# Covering a greasy surface: a minibinder for a bacterial thiol-disulfide oxidoreductase

Aromatic and aliphatic side chains give a binder plenty to bury but few hydrogen bonds to steer by. That was the problem posed by this largely helical, hydrophobic site on a bacterial thiol-disulfide oxidoreductase. Every effect below came from comparing predicted complexes, so neither structures nor outcomes were measured.

Target: MNNFDKRPLLIYDGECQFCIKWANKFKISTGDHVTFIPLQNIPLDFSYVTRAACLKSVHFINIDDKTSKGAEAIFQLFYSSNKARIFFILYKWIPPFRFISELIYSWIARNRHLFS

Starting binder: DKRKKKVKQLKDFIKSLKIILKYFKKEAKNKGKSKKKKKIIKKIIKIIKKLIKLAKKLRKLVKGKNDKKDIKKQFKKLMFEAFKFFLLMIDL

The 92-residue binder met the target mainly through its first and third helices. Each variant was built on, and compared with, the working design, meaning the best one up to that point.

## 1. F80K

Computed binding fell sharply with F80K, on binder helix 3. The phenylalanine had rested against the target's L114 and F115, whereas the lysine variant could not be placed reliably. A charged group was probably a poor match for those nonpolar neighbors.

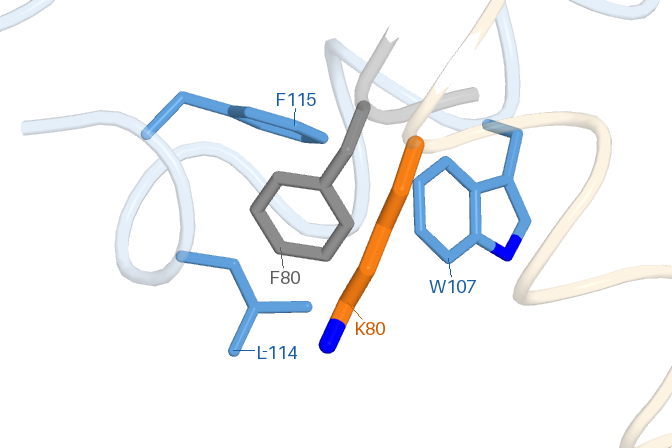
F80K near target W107, L114 and F115, with the old side chain gray, the new one orange and target residues blue. Each close-up shows one of several predicted models, with close polar atoms joined by dashes; the text goes by what most predictions agree on, which may be fewer bonds.

## 2. I20L

I20L, on helix 1, made a much poorer predicted binder. Leucine kept isoleucine's contacts with target I86, F87 and L90 but lost F97. Since the two are isomers, shape rather than hydrophobicity seemed to be the issue.

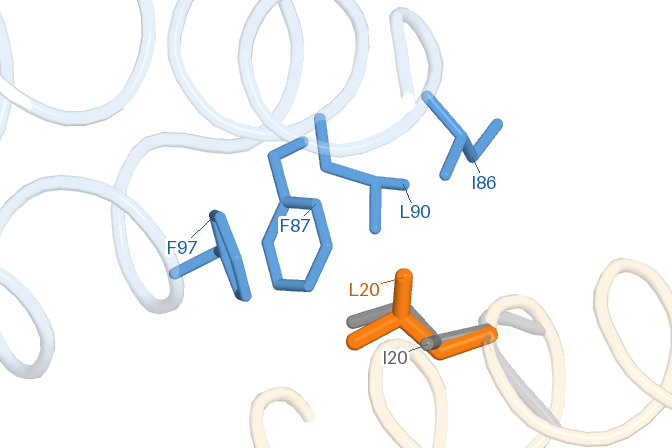
I20L with target I86, F87, L90 and F97.

## 3. F83Q

The helix 3 mutation F83Q ranked far lower. The ring had sat among the target's F18, I108 and F115, and with glutamine no trustworthy complex emerged. An amide would probably have lost water there without finding good hydrogen-bond partners.

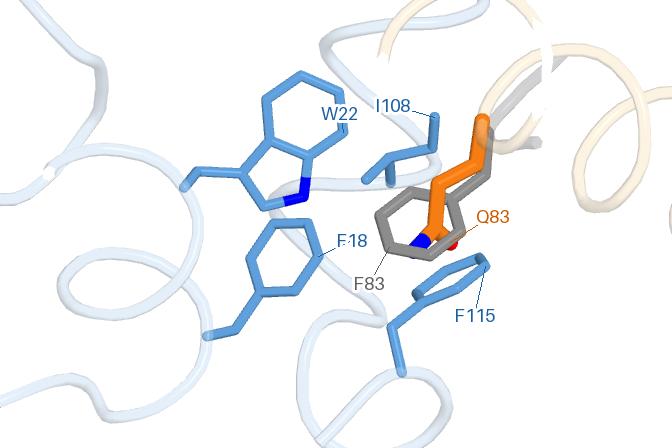
F83Q with target F18, W22, I108 and F115.

## 4. M79Y, A82D and L92W

Together, M79Y and A82D on helix 3 and L92W at the C-terminus were computed to be strongly unfavorable. Beforehand, M79 had lain against target I104 and W107, A82 had grazed I104, and L92 had met target K83. The variant's placement was uncertain. Added bulk or a charge beside I104 could have been responsible, but the causes could not be separated.

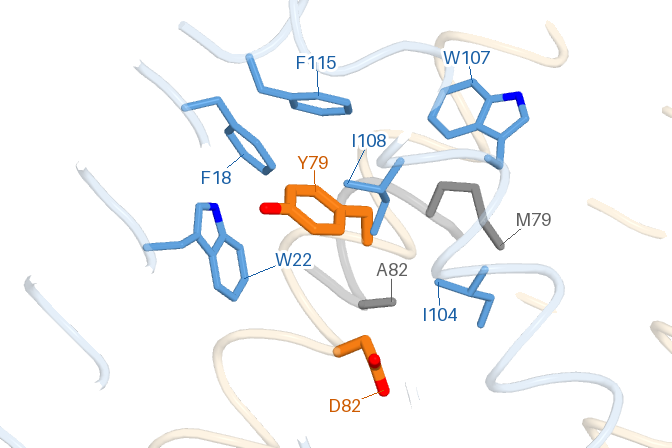
M79Y and A82D with target F18, W22, I104, W107, I108 and F115.

## 5. F75H

Computed binding went down steeply with F75H, on helix 3. Phenylalanine had leaned on the target's W107, and histidine left the binding mode unresolved. Its smaller, more polar ring was presumably a poor substitute against the indole.

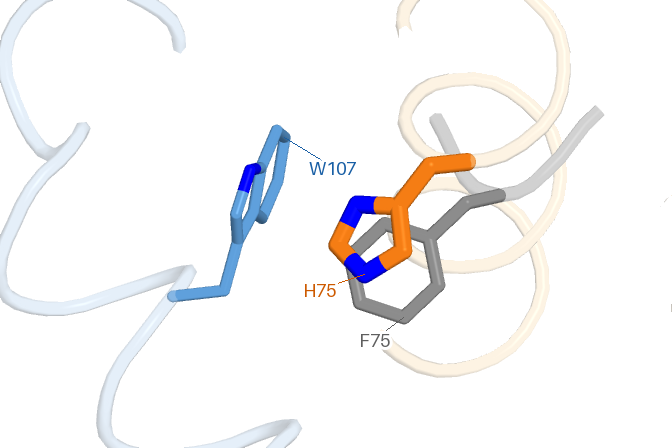
F75H beside target W107.

## 6. F24Y

F24Y, on helix 1, gave a better predicted binder and became the working design. Phenylalanine had lain against target F87, while tyrosine only brushed K83, A84 and F87. Binder I20 also lost target I86, and binder Y23 lost target A84. These lighter contacts did not explain the gain.

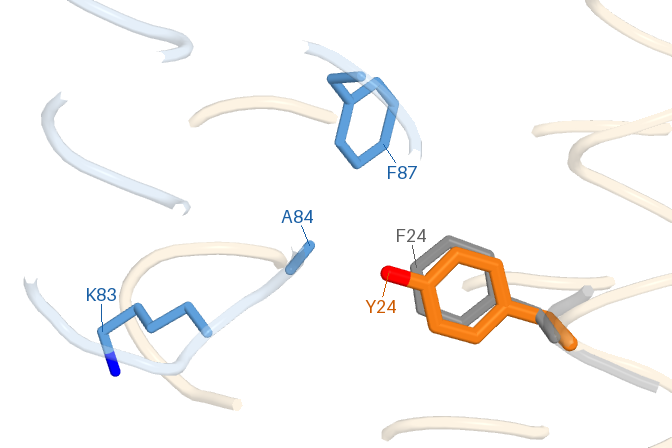
F24Y with target K83, A84 and F87.

## 7. M79A

Computed binding went up with M79A, on helix 3, and the mutation was kept. Alanine held on to target W107 but gave up I104, which binder F75 now reached. On helix 1, Q9 gained target P96 and L10 gained target I100. Trimming the methionine may have let both helices settle more closely.

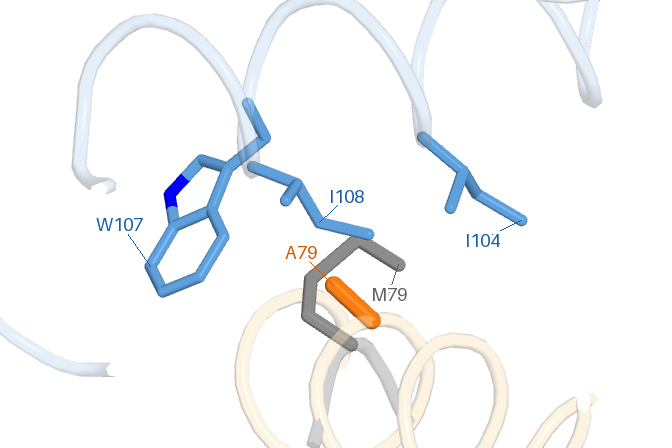
M79A with target I104, W107 and I108.

## 8. Q9L

Q9L, on helix 1, ranked about level and was not kept. Leucine preserved glutamine's contacts with target P96 and F99 and added I100. An extra hydrophobic contact was evidently not enough to move the prediction.

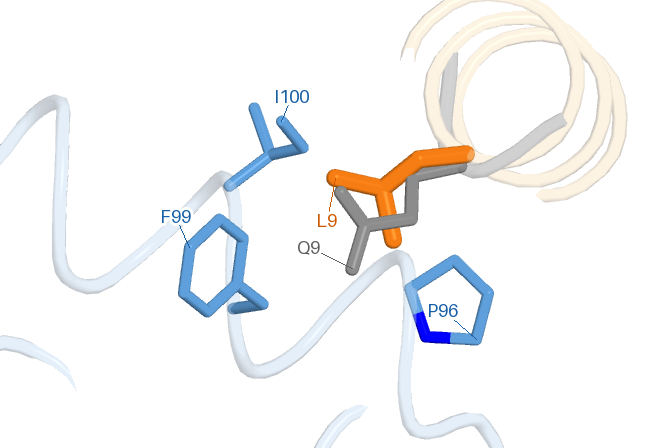
Q9L with target P96, F99 and I100.

## 9. F80N, F86M and L92V

The combination of F80N and F86M on helix 3 with terminal L92V ranked lower. Asparagine still met target W107 and F115, and valine, like leucine, just skimmed target K83. At binder position 86, phenylalanine had spanned target W22, F26, I74 and F78, but methionine reached only F78. Binder M89 also lost K83. The thinner packing or the polar residue at 80 might have contributed, though neither was tested alone.

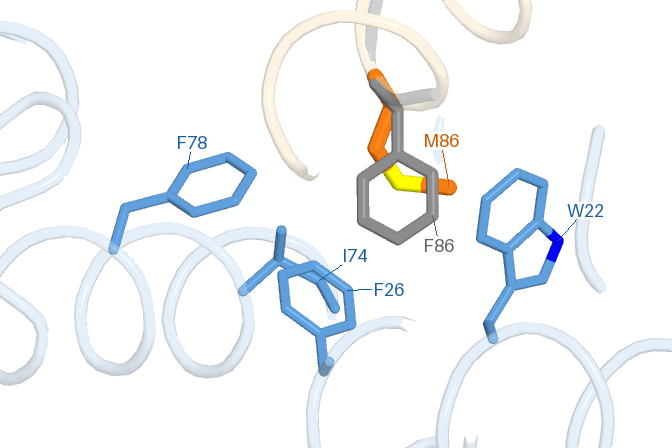
F86M with target W22, F26, I74 and F78.

## 10. S16Y

S16Y, on helix 1, was computed to be highly unfavorable. Serine had sat against target F97, whereas tyrosine met I94 instead. Binder I20 lost target F87 and F97, and binder Q9 lost target P96. Although helix 3 picked up contacts, the large ring appeared to have pushed helix 1 out of place.

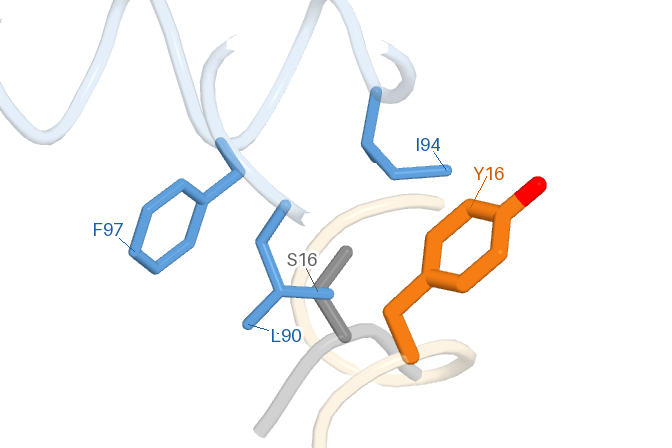
S16Y with target L90, I94 and F97.

## 11. D67S

Computed binding hardly moved with the loop mutation D67S, so the working design kept its aspartate. Neither side chain made steady contact with the target, which fit the neutral result.

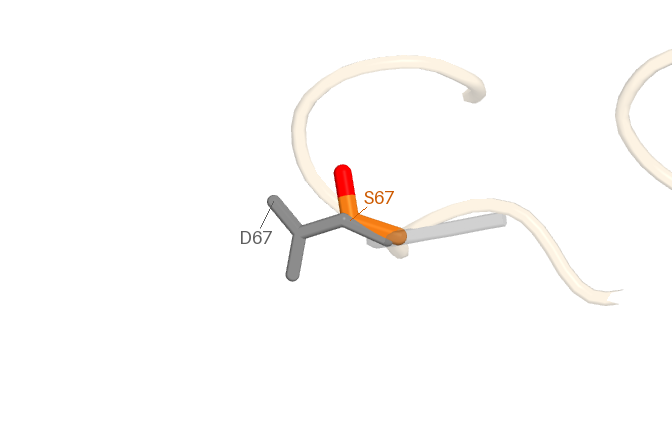
D67S, with no target residue near enough to be drawn.

## 12. F13T

The variant with F13T, on helix 1, ranked much lower. Phenylalanine had covered target F97 and I100. Threonine kept I100 and hydrogen-bonded to the backbone of target P96, but lost F97, while binder L10 lost I100. The new bond apparently could not repay the missing nonpolar burial.

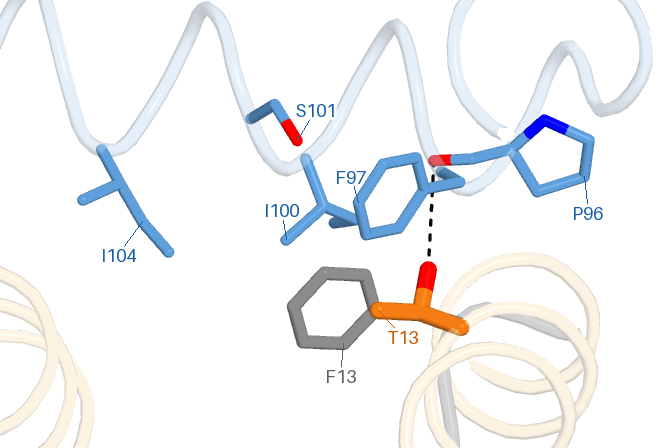
F13T with target P96, F97, I100, S101 and I104.

## 13. D12Y, F86M and M89L

D12Y on helix 1, with F86M and M89L on helix 3, left computed binding about the same, and the set was dropped. Tyrosine met target P96, as aspartate had. Methionine kept target I74 and F78 but lost W22 and F26, and leucine kept target F78 and F87 but lost K83. Binder A82 and I90 gained target I104 and F78, respectively, perhaps offsetting the losses. F86M could therefore be tolerated in some company.

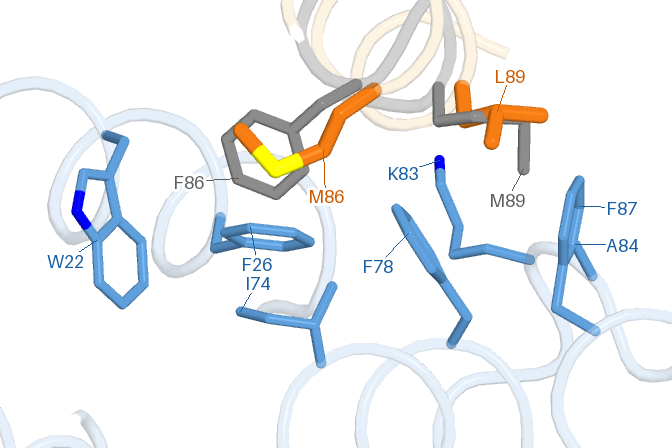
F86M and M89L with target W22, F26, I74, F78, K83, A84 and F87.

## 14. Y23F

Y23F, on helix 1, was computed to be roughly neutral and was not adopted. Both rings lay against target I86, suggesting that the hydroxyl contributed little.

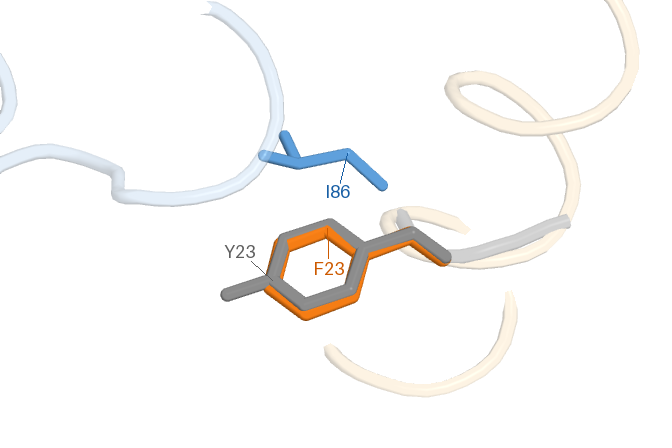
Y23F beside target I86.

## 15. F13Q, F80Y and L92E

Combining F13Q on helix 1, F80Y on helix 3 and terminal L92E produced a far poorer predicted binder. F13 had covered target F97 and I100, F80 had met target W107 and F115, and L92 had grazed target K83. No dependable arrangement was found for the variant. Losing the ring at 13 was a plausible cause, given F13T, but all three mutations added polarity.

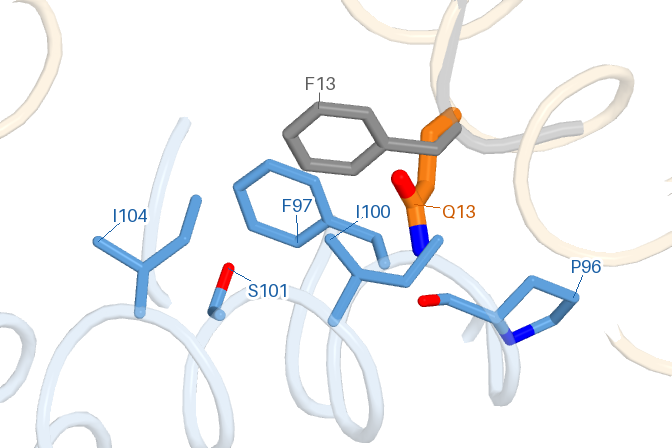
F13Q with target P96, F97, I100, S101 and I104, with the variant laid onto the earlier design's pose.

## 16. S16L

With S16L, on helix 1, computed binding went down. Leucine kept serine's contact with target F97 and added L90, but binder I20 lost target F87 and L90, and binder Q9 lost target P96. Helix 3 again gained contacts. As with tyrosine, extra bulk seemed to disturb the neighbors on helix 1, although the penalty was smaller.

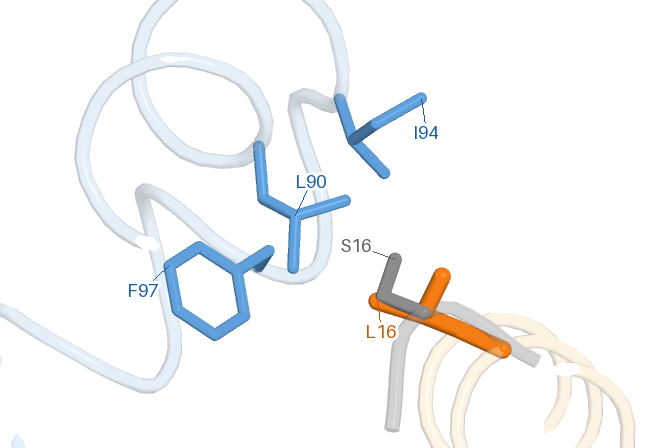
S16L with target L90, I94 and F97.

## 17. K5M, D12Y and L78I

K5M in the N-terminal loop, D12Y on helix 1 and L78I on helix 3 together ranked higher, and all were carried forward. Lysine had made no lasting contact, whereas methionine reached target L103. Position 12 stayed on target P96, and position 78 on target I104. The new nonpolar contact was an appealing explanation, but no variant isolated it.

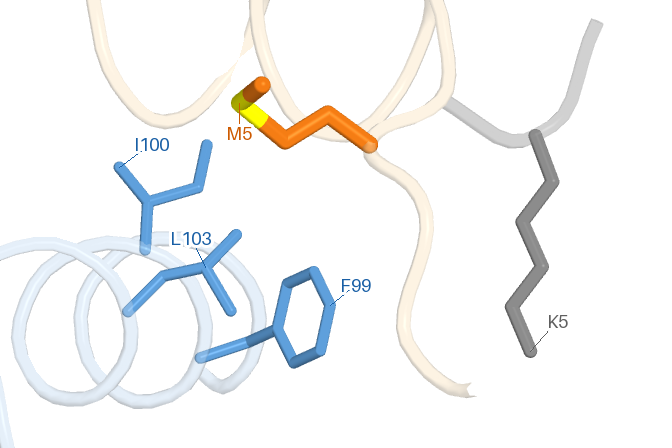
K5M with target F99, I100 and L103, with the old binder laid onto the new pose.

## 18. L61M, F80I and I90V

L61M on helix 2, plus F80I and I90V on helix 3, ranked about the same, leaving the working design unchanged. Position 61 stayed clear of the target. Isoleucine at 80 kept target W107 and F115 but lost L114. Valine at 90 kept target K25, F26 and a backbone hydrogen bond to K83, while losing W22 and the bond to S29. New contacts may have compensated: binder F13 met target I104, binder I19 met target I86, and binder M89 formed a backbone hydrogen bond to K83.

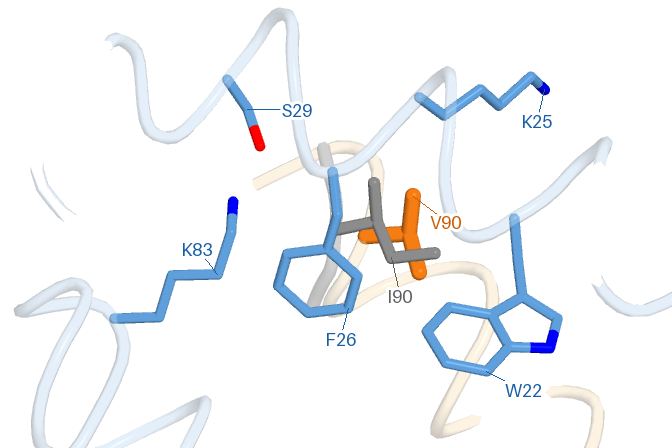
I90V with target W22, K25, F26, S29 and K83.

## What the target wanted

The best design came from variant 17 and carried K5M, D12Y, F24Y, L78I and M79A. It was a far better predicted binder than the start, with a confidently modelled interface.

Final binder: DKRKMKVKQLKYFIKSLKIILKYYKKEAKNKGKSKKKKKIIKKIIKIIKKLIKLAKKLRKLVKGKNDKKDIKKQFKKIAFEAFKFFLLMIDL

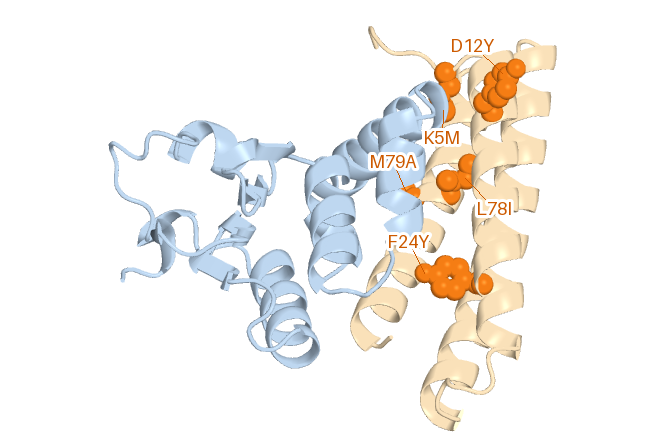
The final complex, with the target pale blue, the binder pale orange and side chains that differ from the start as orange spheres.

The predictions favored nonpolar side chains of the right shape on two binder helices. On helix 1, that meant F13 against target F97 and I100, and isoleucine rather than leucine at 20 against target F87, L90 and F97. Tyrosine was preferred to phenylalanine at binder position 24, while either served at 23.

On helix 3, they favored F75 against target W107 and F83 among target F18, I108 and F115. Binder position 80 suited a hydrophobic residue, with phenylalanine retained and isoleucine tolerated in combination. Binder F86 and I90 covered the patch around target W22 and F26, though smaller nonpolar replacements passed in some combinations. Polar contacts lay at this end too: backbone hydrogen bonds from I90 to target S29 and K83, and a salt bridge from binder D91 to target K25.

The predictions also favored small side chains at binder positions 16 and 79, serine and alanine respectively. What they argued against was bulk at 16, a polar or charged replacement for the phenylalanines at 13, 75, 80 and 83, and adding a contact at the expense of a neighbor's packing.